Designing a minibinder against UPF0434 protein EOA29_00950

The target is UPF0434 protein EOA29_00950, from Alphaproteobacteria.

Target sequence: MADGRDGRKATVDPKLLELLACPLTKGPLSWDPDRSELISRVAKLAYPVRDGIPIMLPSEARTISADDMLTPPPPRLSGPS

Starting binder sequence: GRKSLSEEDLQEFAIMPSIALVLIRRKGLGDEYKERLRRIFRRFVENLDSNPEGAEEAMDEMEDLLEEIERQ

The predicted pose of the binder on its target:
């Protein structure tokens, strides 16, 4: 247990998540906590979050596979409709 | 009264740390640059809601750091 940095939890500040947009589509992003990725369904890209910093570059993004397309989109976090 | 930063400015700032981190890696720059980048980014996030003037200062520091990295 020599390494106790709390930033290793790849969490994205909710305020920052509201402000971020896909650099290709300018559309909204969905947070995937299991993979620590920001999903752009329109671009079919998953942007990594490294050391708490979202890497909003398509060259660094994972291309979403067919299996990912079968997963329903995550629910919205904000409450009112 | 108004929001201290526009939505366009905030989105542009979110991209600058991404560019800086990639350039640090591609140019083989040392961990010192990564530590500076991380420190500036954390300051921006910490000040975003509570101290907009401090967040704006962090944005200026990030821009300066990116220019410095580009000169390497």
């Amino acid at each position: 247990m020599a390494d106790g940095r709390d930033g290793r939890k790849a969490t994205v500040d909710p305020k920052l998540l509201e402000l971020l947009a896909c650099p290709l589509t300018k559309g909204p992003l969905s947070w995937d906590p299991d993979r620590s990725e920001l999903i752009s369904r329109v671009a079919k890209l998953a942007y990594p979050v490294r050391d708490g910093i979202p890497i909003m570059l398509p060259s660094e993004a994972r291309t979403i596979s067919a299996d990912d397309m079968l997963t329903p989109p995550p629910p919205r976090l904000s409450g009112p409709s | 009264g108004r929001k201290s930063l526009s939505e366009e400015d905030l989105q542009e700032f979110a991209i600058m740390p991404s560019i800086a981190l990639v350039l640090i890696r591609r140019k083989g720059l040392g961990d010192e640059y990564k530590e500076r980048l991380r420190r500036i980014f954390r300051r921006f996030v910490e000040n975003l809601d509570s101290n907009p003037e401090g967040a704006e200062e962090a944005m200026d520091e990030m821009e300066d750091l990116l220019e410095e990295i580009e000169r390497q």

All structures and binding outcomes here are computed predictions, and none comes from an assay.

How should the binder's Gly54→Glu variant rank against the reference, the best design so far? It is predicted to be about level. Neither side chain makes steady contact with the target from this spot in helix 3, so the starting design remains the reference.

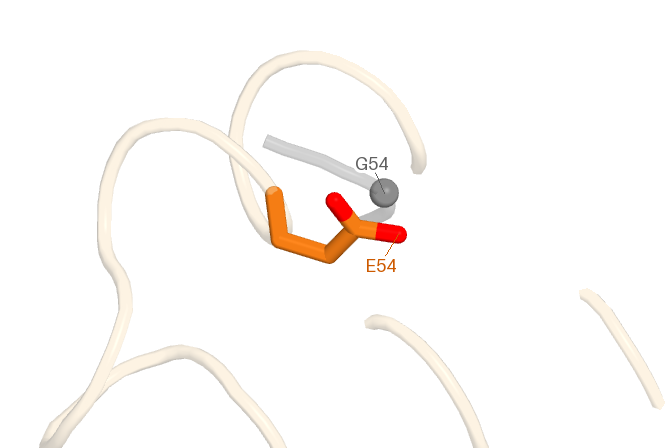
Gly54→Glu, with the old side chain gray and the new one orange; target residues, blue in close-ups, are too distant to appear. In every panel, a dashed line is a polar contact in that particular model; a bond that most other predictions lack is treated as absent in the text.

If we make Leu10→Val + Ile19→Thr, do we lose affinity? No, we are predicted to gain it. In helix 1, Val10 keeps leucine's packing against target Leu19, while Thr19 only grazes target Leu57, where isoleucine packed. Binder Gln11 and Leu48 gain contacts with target Ala21 and Leu16, respectively. The smaller side chains may let the helices settle better, though neither can be credited alone. Both are carried forward.

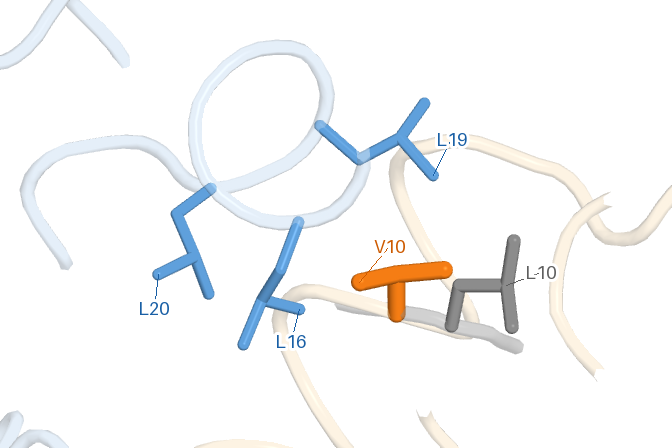
Leu10→Val, with target Leu16, Leu19 and Leu20.

Can Val10→Ile + Ser18→Val be regarded as beneficial? No, it is predicted to be severely detrimental, with no reliable bound arrangement. In the reference, Val10 rests on target Leu19, and Ser18 hydrogen-bonds to the backbone of target Pro54 and Met56 while nestling against Ile55 and Leu57. Valine lacks a hydroxyl, and its branch may crowd that backbone, but Ile10 could share the blame. We keep neither.

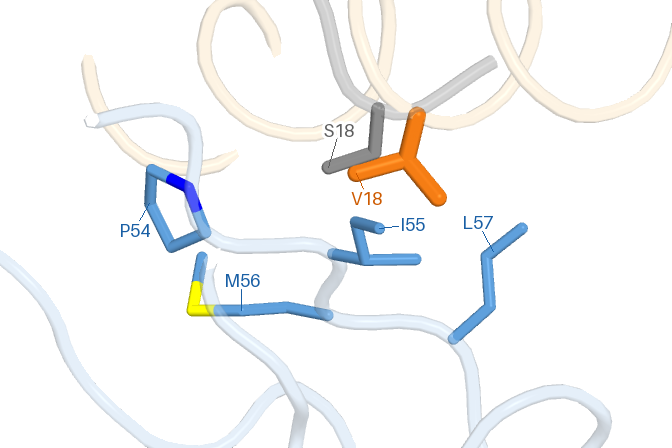
Ser18→Val, with target Pro54, Ile55, Met56 and Leu57.

Does Gln11→Met leave binding unchanged? Yes, the prediction is essentially the same. Gln11 hydrogen-bonds to the backbone of target Leu19 and touches Ala21. Methionine gives up that bond but packs against both Ala21 and Lys26, perhaps an even trade. Gln11 stays.

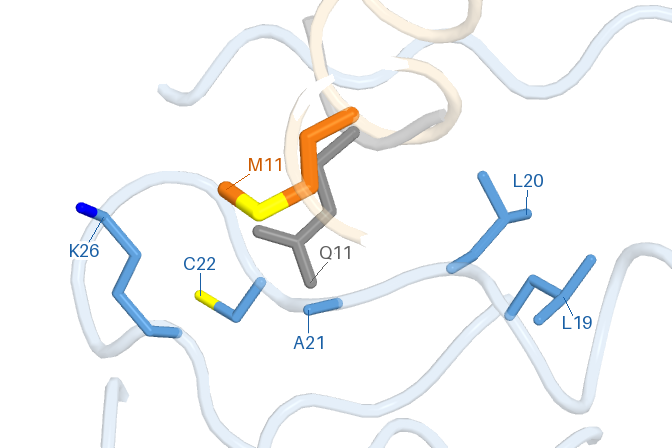
Gln11→Met, with target residues including Leu19, Ala21 and Lys26.

Where should Arg26→Ala + Lys34→Glu + Phe41→Arg rank? Far below the reference in the prediction, and the complex cannot be modelled with confidence. Binder Arg26 has no steady target contact and Lys34 only brushes target Asp51, but Phe41, in helix 2, lies against target Leu16, Ile53 and Pro54. Putting a charge on that nonpolar patch is the likeliest cost, although Glu34 might also repel Asp51. All three are dropped.

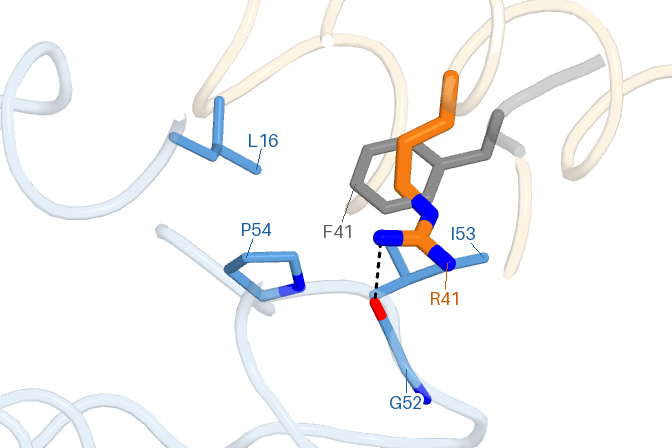
Phe41→Arg, with target Leu16, Gly52, Ile53 and Pro54.

If we make Ser18→Val + Phe41→Tyr + Phe44→Met, does affinity fall? Yes, predicted affinity falls steeply, again without a trustworthy bound structure. The variant removes the hydroxyl of Ser18, adds one to the ring on the nonpolar patch, and replaces Phe44, which just reaches target Leu16. Val18 is common to two such losses, making it a suspect, though it is never tested alone. The reference stands.

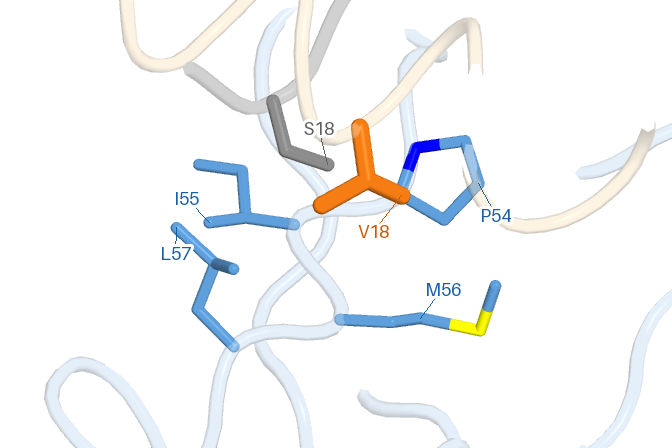
Ser18→Val, with target Pro54, Ile55, Met56 and Leu57.

Is Ser18→Gly beneficial for engaging the target? Yes, it is predicted to help. Glycine forfeits serine's hydrogen bonds and only lightly touches target Ile53, Pro54, Ile55 and Leu57, so the contacts do not explain the gain. Evidently the hydroxyl is dispensable in this design. Gly18 enters the reference.

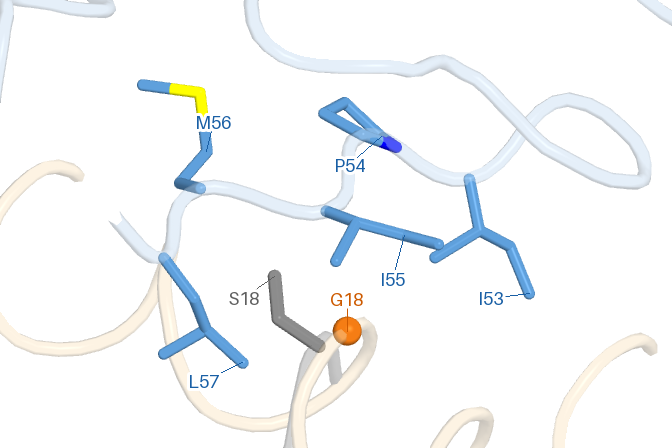
Ser18→Gly, with target Ile53 through Leu57.

Does Ala14→Met leave binding as it is? No, predicted binding goes up. From helix 1, alanine scarcely reaches target Leu20, Pro54 and Met56, whereas methionine packs against these and Leu16. Its long, flexible, nonpolar side chain probably fills space that alanine leaves empty. We keep Met14.

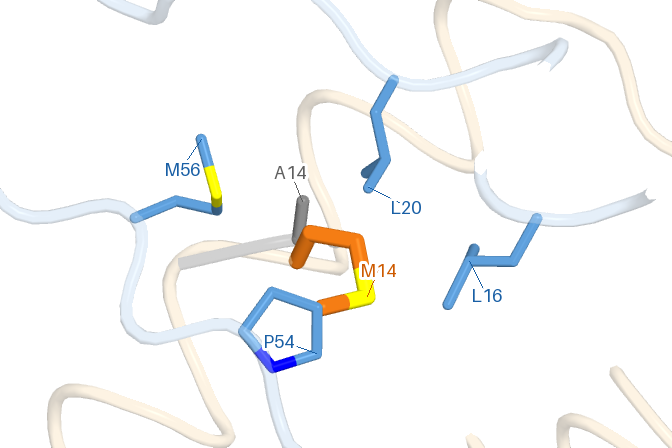
Ala14→Met, with target Leu16, Leu20, Pro54 and Met56.

How should Gly18→Ser rank against this reference? Above it, by prediction. In place of glycine's faint contacts, serine restores the hydrogen bonds to the backbone of target Pro54 and Met56 and the packing on Ile55 and Leu57. Binder Leu21 gains contact with target Arg50, while Gln11 leaves target Ala21 and Met14 leaves target Leu16 and Leu20. The two comparisons of serine with glycine differ only in Met14, so the preference at position 18 may depend on its neighbor a helical turn away. Ser18 is carried forward.

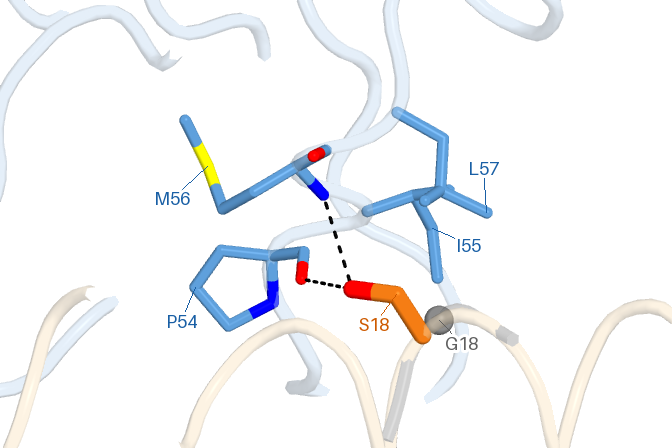
Gly18→Ser, with target Pro54, Ile55, Met56 and Leu57.

Do we lose affinity with Leu21→Tyr + Arg25→Phe + Phe44→Met? Yes, the predicted loss is large. Tyr21 keeps leucine's contacts with target Arg50 and Ile55 and adds a hydrogen bond to Asp51. Phe25 removes a positive charge near target Arg50, and binder Arg26 gains a salt bridge to target Glu60. However, neither Phe25 nor Met44 holds a steady target contact, and binder Leu48 slips off target Leu16. Poorer packing around Leu16 may outweigh the polar gains, but the cause is not isolated. We discard the set.

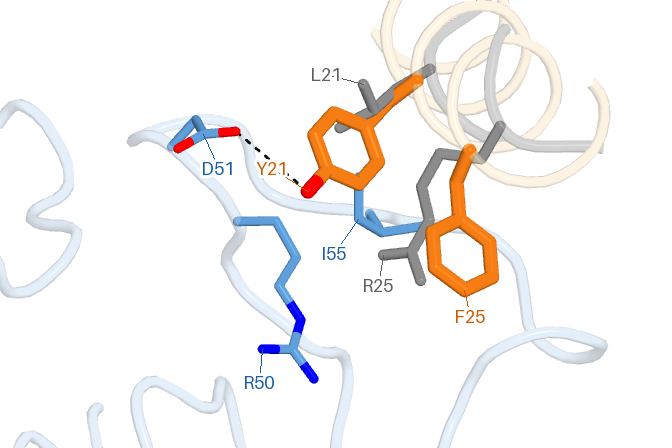
Leu21→Tyr + Arg25→Phe, with target Arg50, Asp51 and Ile55.

Can Gln11→Glu + Met14→Leu + Leu48→Ile be counted as beneficial? No, it is predicted to be strongly detrimental. Glu11 moves from target Leu20 to Ala21 and loses glutamine's bond to the Leu19 backbone, as a carboxylate normally cannot donate a hydrogen bond. Leu14 meets target Leu16 and Leu20 instead of Pro54 and Met56. Ile48 keeps target Leu19 but loses Leu16, and binder Glu7 also comes off target Leu19. Any of these could contribute, and none of the mutations is kept.

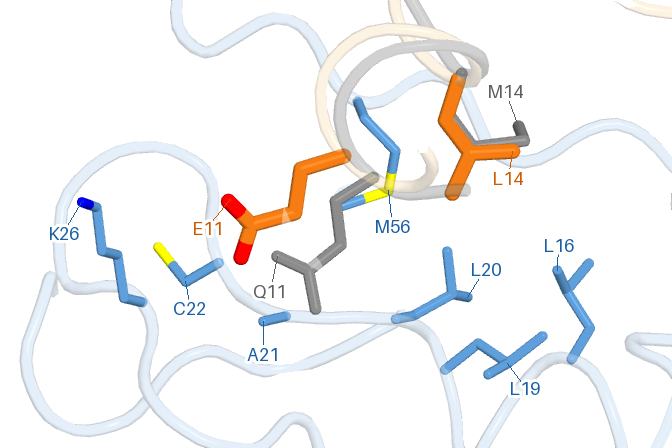
Met14→Leu + Gln11→Glu, with target residues including Leu16, Leu19, Leu20, Ala21 and Met56.

Is binding unchanged by Glu46→Asp? Yes, it is predicted to be about the same. Glu46, in helix 2, has no steady partner on the target. Aspartate lies near the like charge of target Asp13, apparently at little cost. The reference is retained.

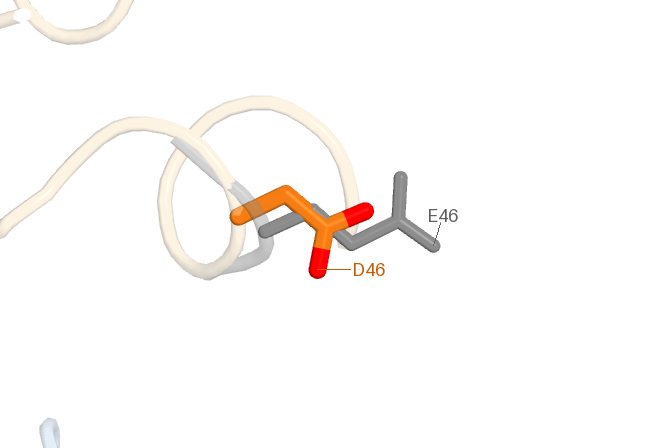
Glu46→Asp, with no target residue near enough to draw.

Where does Gly1→Ser + Glu7→Lys + Glu46→Asp rank? It is predicted to come above the reference. Position 1 makes no steady target contact either way, Lys7 leans on target Leu19 as glutamate did, and Asp46 now grazes target Lys15. Since Asp46 alone makes little difference, the other mutations probably matter. Lys7 might suit the negative charge of nearby target Glu18, although no salt bridge is seen. All three are carried forward.

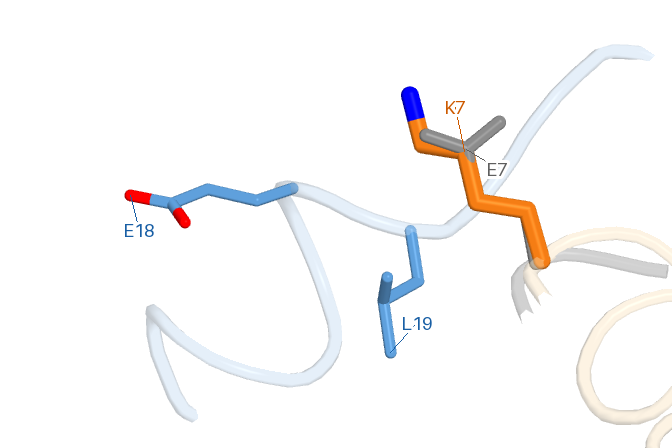
Glu7→Lys, with target Glu18 and Leu19.

If we make Ser50→Lys + Asn51→Asp, do we lose affinity? No, predicted affinity is kept. These binder positions, at the end of helix 2 and in the following loop, have no steady target contact before or after. The reference stays as it is.

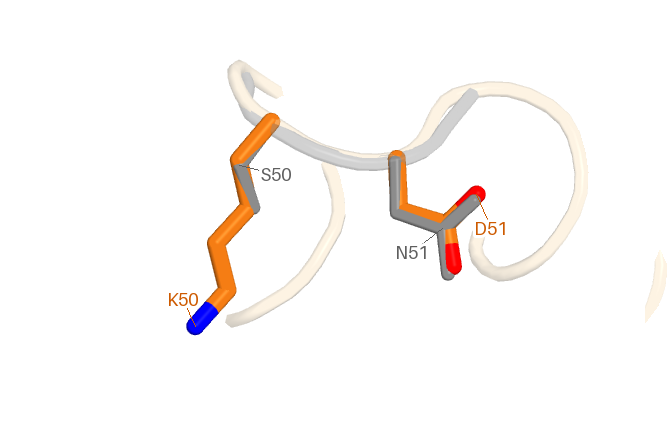
Ser50→Lys + Asn51→Asp, with no target residue close enough to show.

Can Lys3→Ser be regarded as beneficial? No, it is predicted to be inconsequential. Neither side chain engages the target from the binder's opening loop, and Lys3 remains.

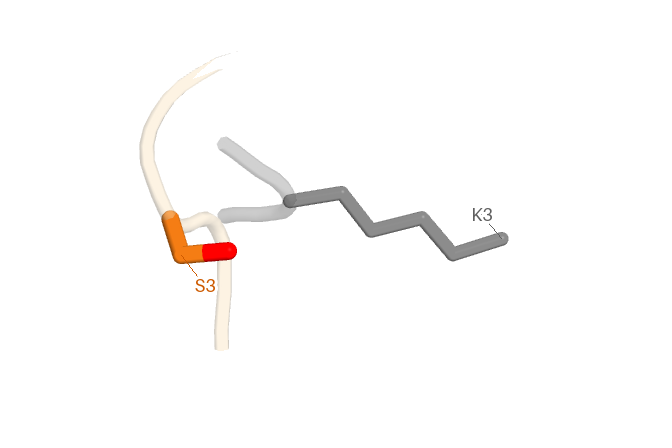
Lys3→Ser, with no target residue within drawing range.

Does Ile15→Asn + Phe41→Tyr leave binding unchanged? No, predicted binding goes down. Ile15 skims target Met56 and Leu57, while asparagine skims only Leu57. Tyr41 keeps phenylalanine's contacts with target Leu16, Ile53 and Pro54. Both mutations add polar groups beside nonpolar surface, which may be the cost, but their shares cannot be separated. Neither is adopted.

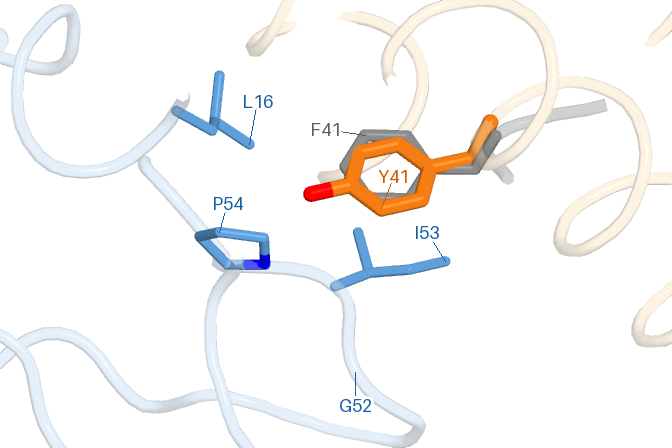
Phe41→Tyr, with target Leu16, Gly52, Ile53 and Pro54.

The best design overall therefore carries Gly1→Ser + Glu7→Lys + Leu10→Val + Ala14→Met + Ile19→Thr + Glu46→Asp, with serine back at position 18. It is predicted to bind far better than the start, through a confidently modelled interface.

Final binder sequence: SRKSLSKEDVQEFMIMPSTALVLIRRKGLGDEYKERLRRIFRRFVDNLDSNPEGAEEAMDEMEDLLEEIERQ

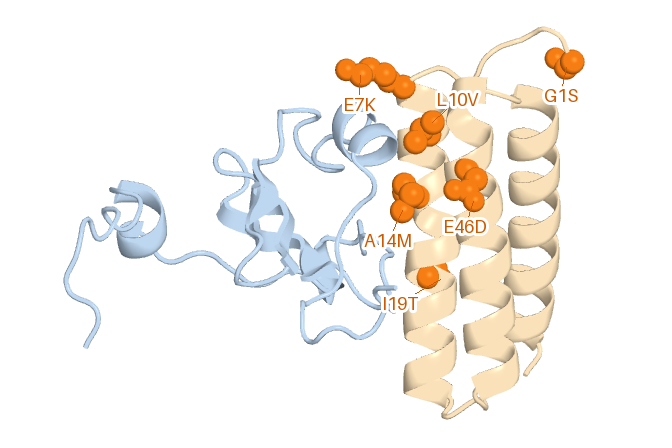
The final complex, with the target pale blue, the binder pale orange and side chains that differ from the start as orange spheres.

What, then, does this target want from a binder? The predictions favor nonpolar packing from helices 1 and 2: Met14 on target Pro54 and Met56, Phe41 on Leu16, Ile53 and Pro54, Leu48 on Leu16 and Leu19, Val10 on Leu19, Leu21 on Arg50 and Ile55, and Leu37 on Ile53. They favor a small residue at binder position 18, with serine preferred once Met14 is present, bonding to the target backbone. Around this core, binder Gln11 bonds to the backbone of target Leu19, though methionine does about as well, and binder Arg38 forms a salt bridge with target Asp51.

The predictions disfavor variants with valine at position 18, a charged or hydroxyl-bearing residue at 41, or changes that pull position 48 off target Leu16, although each warning rests on combined mutations. The substitutions tried away from the interface, at binder positions 3, 50, 51 and 54, make little predicted difference.